Client: The target is the FlgN protein from Bacillota, perhaps one domain of it, and the binder is a 63-residue minibinder.
Target sequence: MENQLTILSESLDKKLEVLQKIREYNKRQEEIFSAEEVDMSLFDDAVEEKQRLIDEVVHLDEGFEIMYEKLARELEGNRERYAAQIRELQKKVSRVTELSVTVQAQEARNKKLIESYFARERAEIGQRRKNAKSAYDYYKSMSGAGYVAPQMYDNKK
Starting binder sequence, the first parent sequence: MLELRRRRLSRFRYYISFYRAYKKNNGDDDDDDVPYKLYIMQTDYLSTHNPFTTDLFEFLIEL

A model of the two together, with the target as the first chain:
Amino acid sequence: MENQLTILSESLDKKLEVLQKIREYNKRQEEIFSAEEVDMSLFDDAVEEKQRLIDEVVHLDEGFEIMYEKLARELEGNRERYAAQIRELQKKVSRVTELSVTVQAQEARNKKLIESYFARERAEIGQRRKNAKSAYDYYKSMSGAGYVAPQMYDNKK
Amino acid sequence: MLELRRRRLSRFRYYISFYRAYKKNNGDDDDDDVPYKLYIMQTDYLSTHNPFTTDLFEFLIEL
Repeated sequence: MENQLTILSESLDKKLEVLQKIREYNKRQEEIFSAEEVDMSLFDDAVEEKQRLIDEVVHLDEGFEIMYEKLARELEGNRERYAAQIRELQKKVSRVTELSVTVQAQEARNKKLIESYFARERAEIGQRRKNAKSAYDYYKSMSGAGYVAPQMYDNKK
Repeated sequence: MLELRRRRLSRFRYYISFYRAYKKNNGDDDDDDVPYKLYIMQTDYLSTHNPFTTDLFEFLIEL
């Protein structure tokens, strides 16, 4: 029993640490997309590192599910014996919950910022593709190829 | 309801594993949509994620 409560306490400490790191990457993502020029390599790096942190959250939560089933059986009728340890765990769960709410608020704000950026970029990319097609057609007509292979720009679906 | 959450988590993990294998094999493709699509999956997960399973959270918080 004490080993299981200690493992749960350490796992909660680890989750708090991981969520704190996710919060820091969320601040970085906000800064990236608030800059006058958005550096996409910084965004890609942040997304990759944040995924490693999310993987840790997923693994920790799977462990919590297993630990809960064992602890629920062993603590039934014995909660008073472990009251101090349970109280400490409750404090850690509260801290994790508060941080999770903070992360959720960051996600909502960042989503608006990042979606707006990519919506503008998609419109700009569409214009570049249209311009590149026109330049390519002009180049092919100057090279004397006369008849452009229809599939080159007739693949308009 | 807990089963639905577990199934959503399993699908999310499966997609991330596939994405990592794809990126490792294809390197840095010039498709900017790949990081954006992964970001959308991440923010959907974090925005709707219960940080604990409901059962553990209720067990520890219920007083």
The structures are computed, and each effect is called from a structure prediction model's interface score, with no laboratory measurement behind either.

Client: Say what leucine 9 to histidine, arginine 13 to lysine and aspartate 33 to glutamine are predicted to do to the interaction with the target. In the parent sequence, Leu9 and Arg13, both in helix 1, lie against the target's Val58, and Arg13 also forms a salt bridge with its Glu62. Asp33, at the start of helix 2, only brushes the target's Arg122.

Consultant: Nothing notable is predicted; the interaction holds, and the parent sequence stays as it is. His9 still covers Val58, Lys13 keeps both of the arginine's contacts, and Gln33 gains a hydrogen bond to Arg122. Lysine carries the same positive charge as arginine, which probably explains why position 13 tolerates the swap.

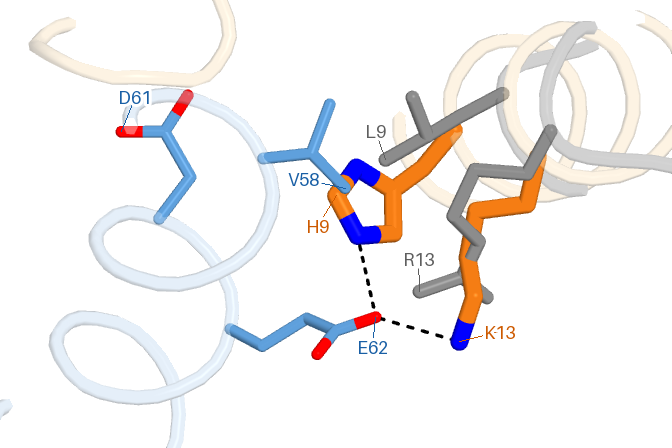
Arginine 13 to lysine and leucine 9 to histidine, near target Val58, Asp61 and Glu62 (old side chains gray, new ones orange, target residues blue). The close-ups each come from a single predicted structure, whose polar contacts are dashed; the text counts only contacts that most of the models share.

Client: Could you advise me whether aspartate 32 to methionine, proline 51 to glutamate and phenylalanine 59 to aspartate are predicted to weaken or strengthen the grip on the target? Asp32 in helix 2 grazes the target's Phe118, and Pro51 in the loop grazes Lys15, Asp61 and Ser100. Phe59 in helix 3 sits against Tyr68, Ala72 and Leu75.

Consultant: They weaken it, by prediction. Met32 lies against the target's Phe118, Glu121 and Ile125, but Glu51 has no lasting contact and Asp59 keeps only Tyr68. The whole pose shifts, and His49 loses its hydrogen bonds to Asp61 and Gln104. A charge at 59 suits a greasy patch poorly, though the three substitutions cannot be separated.

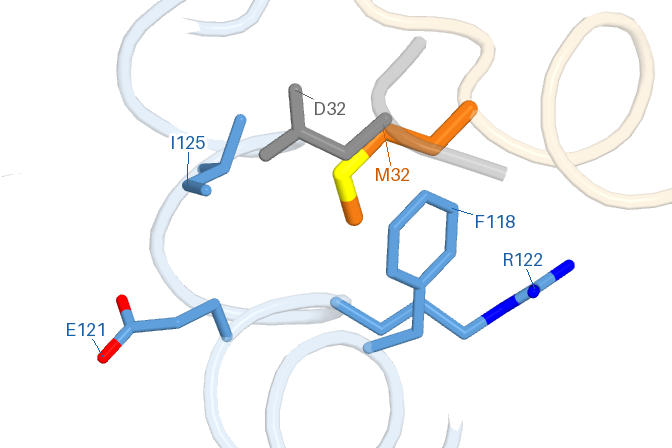
Aspartate 32 to methionine, with the old binder laid onto the new pose, near target Phe118, Glu121, Arg122 and Ile125.

Client: Is the binder predicted to bind the target better with tyrosine 36 to lysine and aspartate 55 to isoleucine? Tyr36 in helix 2 rests on the target's Ile114 and Phe118, while Asp55 in helix 3 just grazes Tyr68.

Consultant: No, worse, according to the model. Lys36 still reaches Phe118 but leaves Ile114, and Ile55 finds nothing steady. Elsewhere, the binder's Thr43 comes away from the target's Lys111. Lysine has no aromatic ring to lay on this greasy surface, a plausible cost, but Ile55 may contribute too.

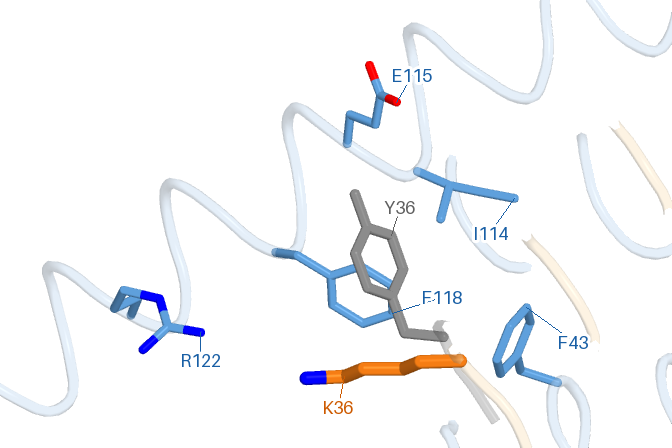
Tyrosine 36 to lysine, with target Phe43, Ile114, Glu115, Phe118 and Arg122.

Client: I was wondering whether the aspartate 33 to glutamate and isoleucine 61 to phenylalanine changes are predicted to make this a weaker binder of the target. Asp33 brushes the target's Arg122, and Ile61 in helix 3 brushes Gln90.

Consultant: Not weaker; stronger, in fact, as predicted. Both substitutions enter the parent sequence. Glu33 forms a salt bridge with the target's Arg122, and Phe61 settles against Gln90. Glutamate has the same charge as aspartate on a longer side chain, which may help it reach the arginine. How the gain divides between the two is unknown.

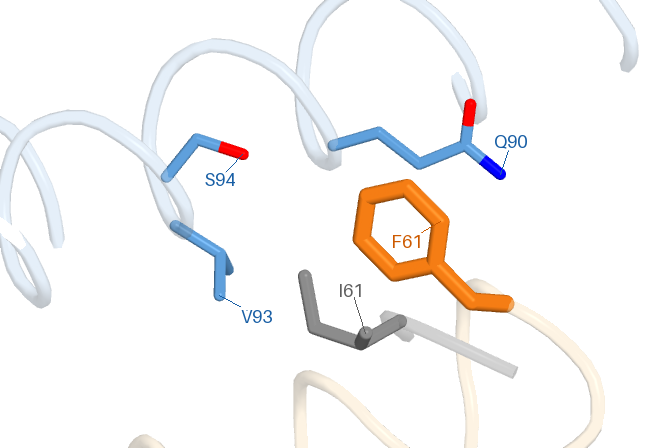
Isoleucine 61 to phenylalanine, with target Gln90, Val93 and Ser94.

Client: Say what tyrosine 39 to methionine and glutamine 42 to aspartate are predicted to do to the interaction. Tyr39, in helix 2, lies against the target's Gln29, Phe43, Lys111 and Ile114 and hydrogen-bonds to the backbone of Lys111. Gln42, one turn on, hydrogen-bonds to Gln51 and to the backbone of Val47, and touches Ile54.

Consultant: They are predicted to loosen it severely, so neither is kept. The model no longer settles on a trustworthy placement, leaving no new contacts to read. Methionine lacks tyrosine's ring and hydroxyl, and aspartate brings a charge; either could be responsible.

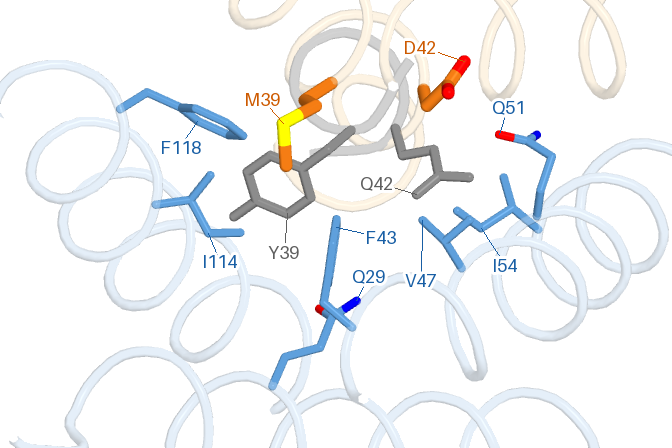
Tyrosine 39 to methionine and glutamine 42 to aspartate, with target Gln29, Phe43, Val47, Gln51, Ile54, Ile114 and Phe118.

Client: Are isoleucine 16 to asparagine, aspartate 32 to methionine and glutamine 42 to phenylalanine predicted to weaken or strengthen the grip? Ile16 in helix 1 covers the target's Gln51, Asp32 now lies against Met40 and Phe118, and Gln42 has the contacts just described.

Consultant: They weaken it, the model predicts. Asn16 gains hydrogen bonds to Gln51 and Asp55, Met32 touches Phe43 and Phe118, and Phe42 spreads over Val47, Lys50, Gln51 and Ile54. Yet phenylalanine's side chain cannot make the glutamine's hydrogen bonds, and Tyr39 also loses its own to the backbone of Lys111. Those losses may outweigh the added contact.

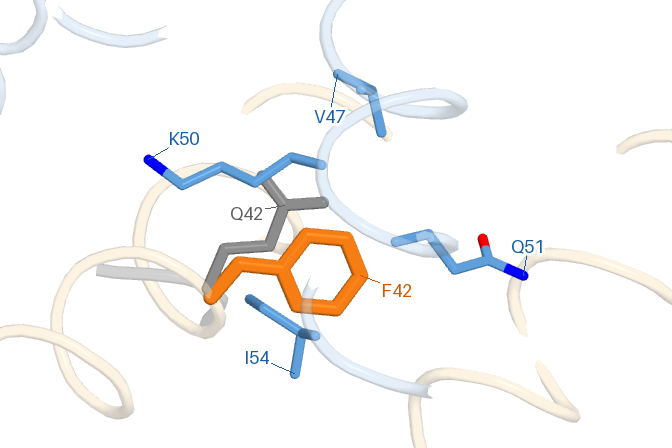
Glutamine 42 to phenylalanine, with target Val47, Lys50, Gln51 and Ile54.

Client: Is the binder predicted to bind the target better with isoleucine 16 to leucine, histidine 49 to tyrosine and phenylalanine 57 to tyrosine? Ile16 covers the target's Gln51, His49 in the loop now only skims Asp61 and Gln104, and Phe57 in helix 3 sits on Val93.

Consultant: Yes, better, by prediction, and all three join the parent sequence. Tyr49 lies against the target's Val57, Asp61 and Ser100, with hydrogen bonds to Asp61 and, through its backbone, to Gln104. Tyr57 keeps Val93 and adds Thr97, including a hydrogen bond. Leu16 shows no steady contact. Tyrosine pairs a ring with a polar hydroxyl, which plausibly suits both mixed surfaces, but no single substitution can be credited.

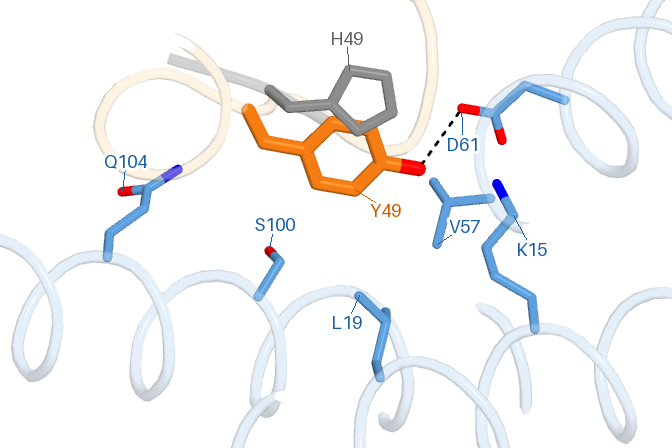
Histidine 49 to tyrosine, with target Lys15, Leu19, Val57, Asp61, Ser100 and Gln104.

Client: Are proline 35 to valine, leucine 38 to isoleucine and phenylalanine 52 to glutamate predicted to make this a weaker binder? Pro35, early in helix 2, touches the target's Phe43 and Asp44; Leu38 covers Val47; and Phe52 in the loop nestles among Leu12, Phe64, Val93 and Val96.

Consultant: Yes, a weaker binder, as modelled. Val35 adds Val47 to its contacts and Ile38 stays on Val47, but Glu52 loses every steady contact with the target. A charged side chain is a poor match for that greasy cluster, the likeliest reason here, though not an isolated one.

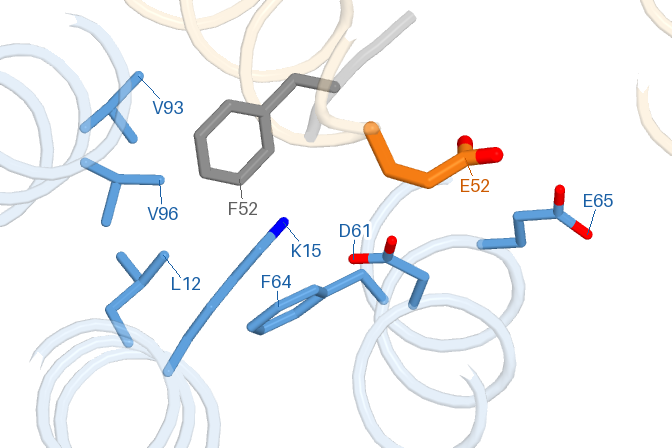
Phenylalanine 52 to glutamate, with target Leu12, Lys15, Asp61, Phe64, Glu65, Val93 and Val96.

Client: Say what arginine 20 to lysine, phenylalanine 52 to leucine and glutamate 62 to methionine are predicted to do to the interaction. Arg20 in helix 1 has no steady contact in this parent sequence, Phe52 has the same greasy neighbours as before, and Glu62 near the tail forms a salt bridge with the target's Arg79.

Consultant: They are expected to loosen it. Lys20 still touches nothing firmly, Leu52 keeps only Val93, and Met62 loses Arg79 altogether. Leucine is smaller than phenylalanine and methionine is uncharged, so lost packing and a lost salt bridge are both plausible causes.

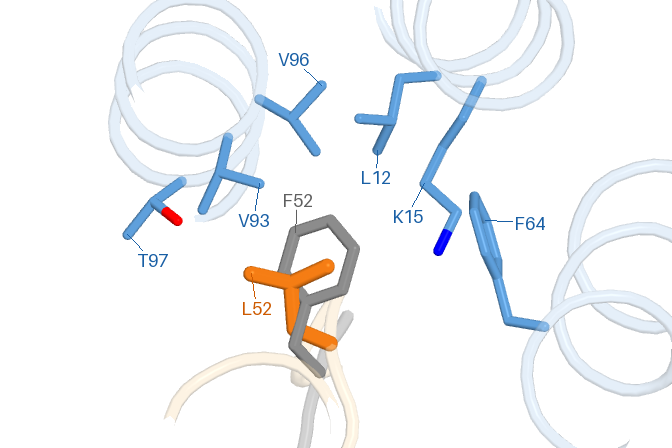
Phenylalanine 52 to leucine, with target Leu12, Lys15, Phe64, Val93, Val96 and Thr97.

Client: Could you advise me whether phenylalanine 12 to leucine, proline 35 to leucine and phenylalanine 52 to tyrosine are predicted to weaken or strengthen the grip? Phe12 in helix 1 lies on the target's Gln51, Pro35 on Phe43 and Asp44, and Phe52 among Leu12, Phe64, Val93 and Val96.

Consultant: They strengthen it, by prediction, and all three are carried forward. Leu12 merely skims Gln51 and Ile54, Leu35 extends its contact to Val47, and Tyr52 stays on Leu12, Val93 and Val96. Retaining an aromatic ring at 52 probably preserves that packing. The contacts do not fully explain the gain, since Tyr57 loses its hydrogen bond to Thr97.

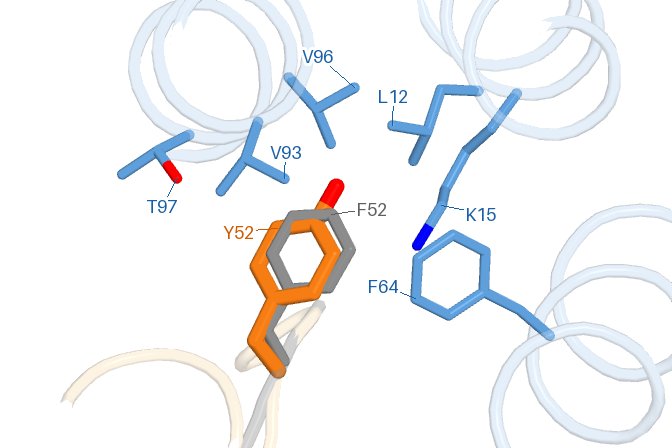
Phenylalanine 52 to tyrosine, with target Leu12, Lys15, Phe64, Val93, Val96 and Thr97.

Client: Is the binder predicted to bind better with tyrosine 39 to serine, serine 47 to aspartate and asparagine 50 to leucine? Tyr39 spans the target's Gln29, Phe43, Lys111 and Ile114 and hydrogen-bonds to the backbone of Lys111. Ser47, late in helix 2, skims Gln104 and Glu107, and Asn50 in the loop touches nothing steadily.

Consultant: No, much worse, the model predicts. Ser39 keeps only Phe43, Asp47 changes little, and Leu50 finds Leu19, Ser100 and Val103. The pose moves, and the binder's Thr43 and Asp44 both lose the target's Lys111. Serine is too small to cover what the tyrosine ring covers, a probable part of the loss.

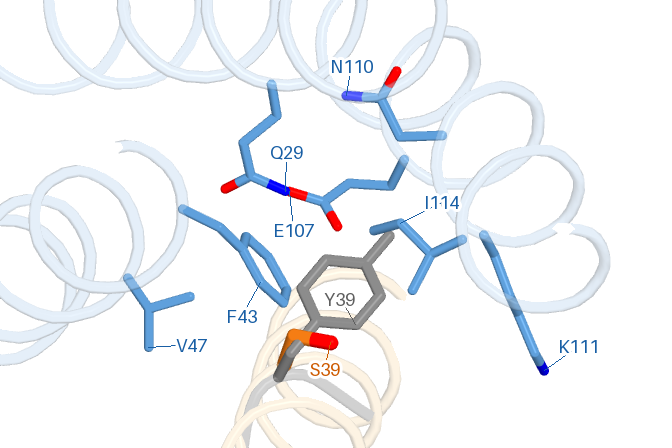
Tyrosine 39 to serine, with target Gln29, Phe43, Val47, Glu107, Asn110, Lys111 and Ile114.

Client: Are asparagine 26 to alanine and asparagine 50 to leucine predicted to make this a weaker binder of the target? Neither asparagine, one at the end of helix 1 and one in the loop, has a steady contact.

Consultant: Yes, a weaker binder, by prediction. Ala26 remains without contact, while Leu50 lies against the target's Val103 and Gln104. The pose shifts, Tyr19 loses its hydrogen bond to Glu48, and Tyr39 leaves Gln29. The contacts do not say which substitution causes this; the new greasy contact simply fails to bring a predicted gain.

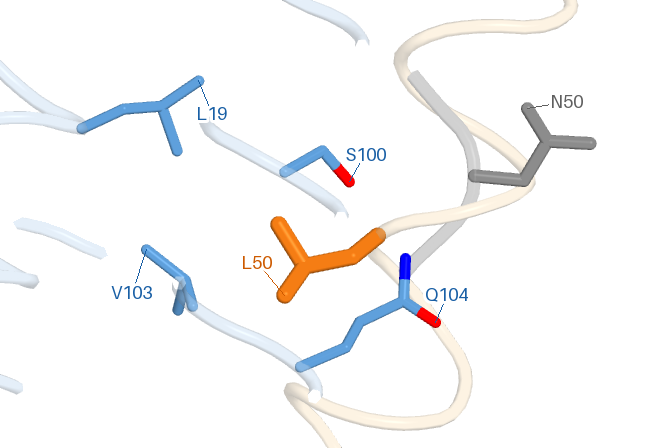
Asparagine 50 to leucine, with target Leu19, Ser100, Val103 and Gln104.

Client: Say what leucine 2 to alanine, tyrosine 36 to alanine and threonine 43 to serine are predicted to do to the interaction. Leu2 touches nothing steadily. Tyr36 covers the target's Ile114, Glu115 and Phe118, and Thr43 in helix 2 hydrogen-bonds to Glu107 and lies against Lys111.

Consultant: They are predicted to loosen it greatly. Ala2 still touches nothing, and Ala36 retains only Phe118. Ser43 hydrogen-bonds to both the side chain and the backbone of Glu107 but gives up Lys111. Alanine's small side chain leaves much of Tyr36's surface uncovered, a likely contributor.

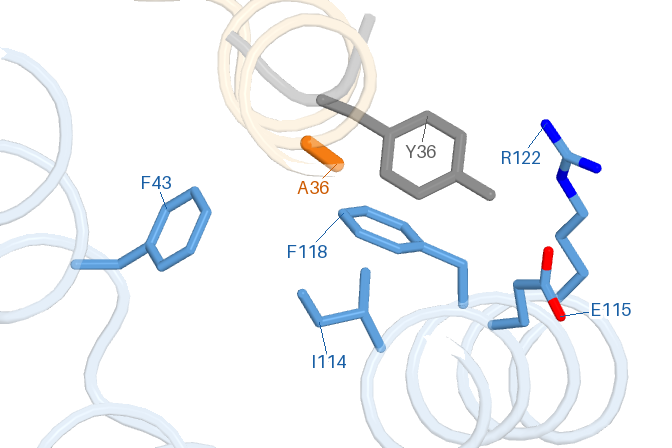
Tyrosine 36 to alanine, with target Phe43, Ile114, Glu115, Phe118 and Arg122.

Client: Are arginine 13 to leucine and tyrosine 19 to leucine predicted to weaken or strengthen the grip? Both are in helix 1. Arg13 forms a salt bridge with the target's Glu62, and Tyr19 hydrogen-bonds to Asp44 and Glu48.

Consultant: They weaken it, and by a wide margin in the prediction. Neither leucine makes a steady contact, and Leu9 also comes off Val58. The target is acidic along here, and leucine can offer neither a positive charge nor a hydrogen bond from its side chain, which probably accounts for much of the loss.

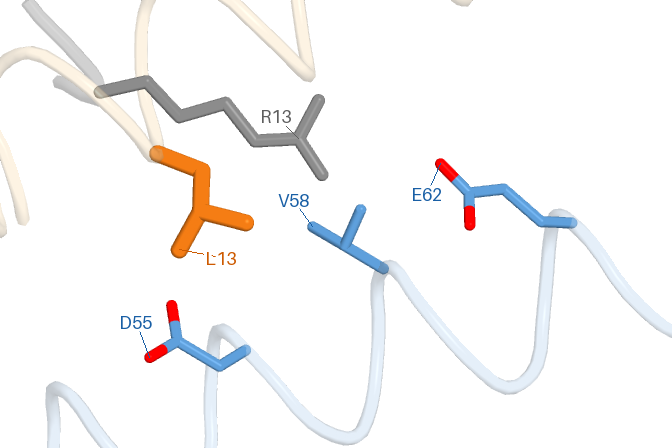
Arginine 13 to leucine, with target Asp55, Val58 and Glu62.

Client: Is the binder predicted to bind better with leucine 16 to glutamate, glutamate 33 to valine and phenylalanine 59 to glutamate? Leu16 now covers the target's Gln51, Glu33 holds its salt bridge with Arg122, and Phe59 sits among Tyr68, Leu75, Glu76, Arg79 and Ile86.

Consultant: No, far worse, as computed. Glu16 sits close to the target's Asp55, like charge near like; Val33 only grazes Arg122; and Glu59 is left with a hydrogen bond to Tyr68. The pose shifts as well. Misplaced or missing charge is a reasonable explanation at all three positions, with no way to rank them.

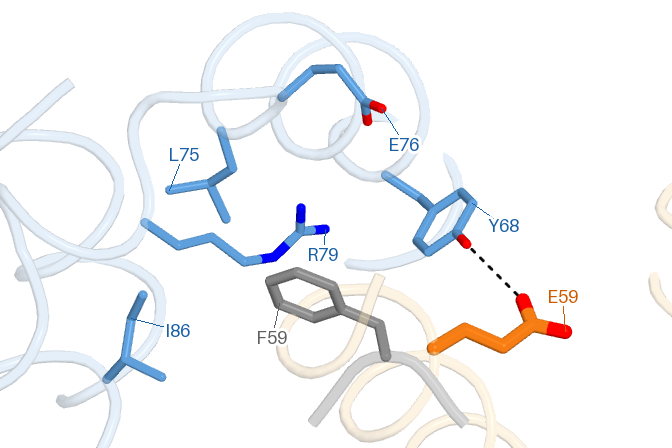
Phenylalanine 59 to glutamate, with target Tyr68, Leu75, Glu76, Arg79 and Ile86.

Client: Are glutamate 33 to aspartate, tyrosine 36 to arginine and leucine 56 to alanine predicted to make this a weaker binder? Glu33 pairs with the target's Arg122, Tyr36 covers Ile114, Glu115 and Phe118, and Leu56 in helix 3 lies against Phe64 and Tyr68.

Consultant: Yes, a much weaker binder, by prediction. Asp33 loses Arg122, and Ala56 still touches Phe64 and Tyr68. Arg36 gains a salt bridge with Glu115 and keeps Phe118, but drops Ile114. Phe61 also leaves Gln90. The new charge pair evidently does not offset the other changes, perhaps because the shorter acid and the missing ring each cost something.

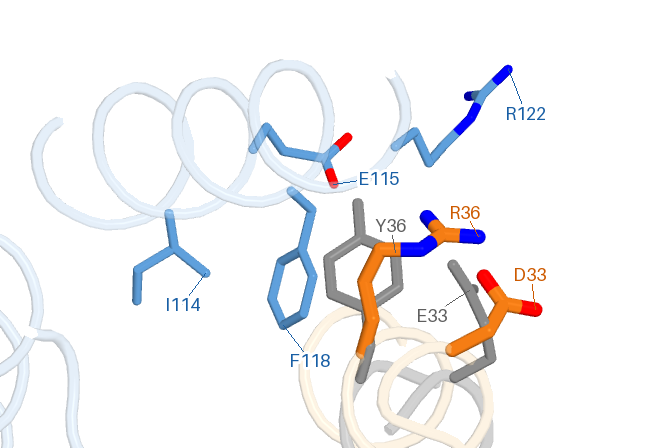
Tyrosine 36 to arginine and glutamate 33 to aspartate, with target Ile114, Glu115, Phe118 and Arg122.

Client: Say what arginine 5 to methionine and leucine 12 to phenylalanine are predicted to do to the interaction. Arg5, near the start of helix 1, forms a salt bridge with the target's Glu65, and Leu12 skims Gln51 and Ile54.

Consultant: They are predicted to loosen it badly. Met5 only grazes Asp61, and Phe12 has no steady contact. Tyr19 loses its hydrogen bond to Glu48, and Leu38 comes off Val47. Uncharged methionine cannot replace the salt bridge, a likely cost, though Phe12 may share the blame.

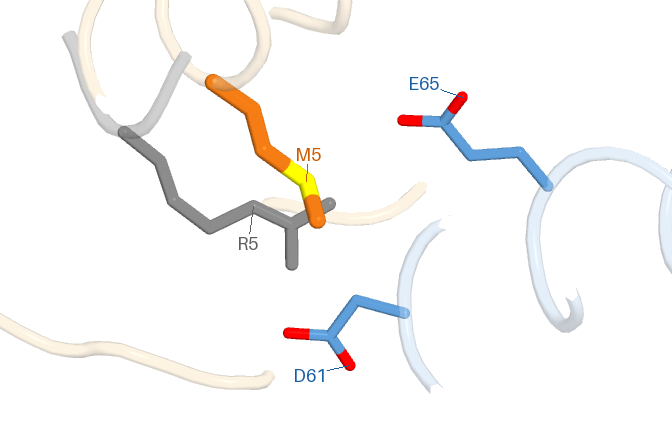
Arginine 5 to methionine, with the old binder laid onto the new pose, near target Asp61 and Glu65.

Client: Are tyrosine 39 to serine and proline 51 to serine predicted to weaken or strengthen the grip? Tyr39 has its full set of contacts around Phe43 and Lys111, and Pro51 in the loop rests on the target's Val96.

Consultant: They weaken it, by prediction. Ser39 again keeps only Phe43, and Ser51 touches nothing steadily. Thr43 reaches Glu107, and the backbone of Ser47 hydrogen-bonds to Gln104, without rescuing the result. Lost tyrosine contact is the likelier cause, but Ser51 is not ruled out.

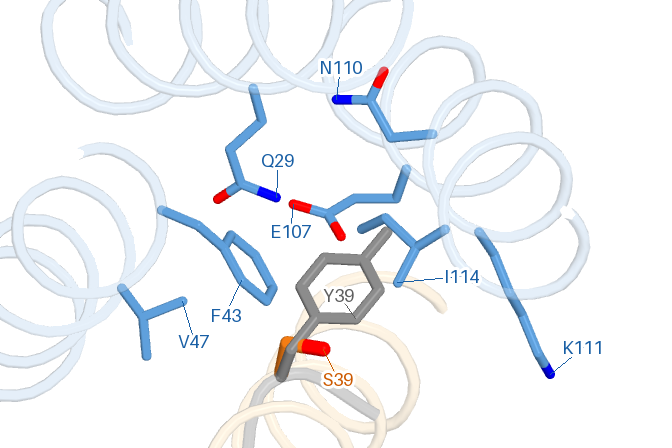
Tyrosine 39 to serine, with target Gln29, Phe43, Val47, Glu107, Asn110, Lys111 and Ile114.

Client: Which sequence is the overall best by prediction, then?

Consultant: The parent sequence that took in Leu12, Leu35 and Tyr52, on top of Glu33, Phe61, Leu16, Tyr49 and Tyr57. It is predicted to be far better than the starting design.
Best sequence: MLELRRRRLSRLRYYLSFYRAYKKNNGDDDDDEVLYKLYIMQTDYLSTYNPYTTDLYEFLFEL

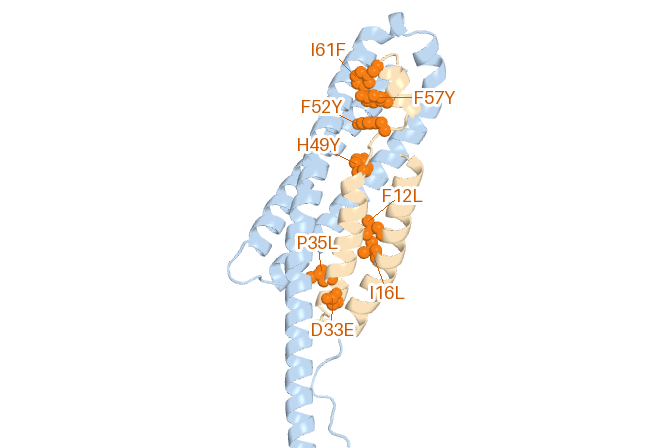
The whole final complex, with the target pale blue, the binder pale orange and the side chains that differ from the start shown as orange spheres.

Client: What does this target want from a binder?

Consultant: The predictions favor a basic and polar helix 1 against the target's acidic stretch: Arg5 with Glu65, Arg13 with Glu62, Arg20 with Asp55, Lys23 with Asp44, and Tyr19 with Asp44 and Glu48. Lysine seems acceptable at 13; leucine there, or methionine at 5, appears only in variants predicted to fare much worse.

In helix 2, they favor tyrosine at 36 and 39, since every replacement tried at either sits in a variant predicted to be weaker, and glutamine at 42. Greasy side chains suit 35, 38 and 46. Acids belong opposite the target's basic residues: Glu33 with Arg122, and the binder's Asp44 with Lys111.

Around the loop and helix 3, they favor tyrosine at 49, an aromatic at 52, and greasy side chains at 56, 59, 60 and 61, with Glu62 pairing with Arg79. Avoid acids at 52 and 59, and be wary of leucine at 50, which gains contact but never a better prediction. Most of these substitutions were made in company, so each lesson is a lean, not a proof.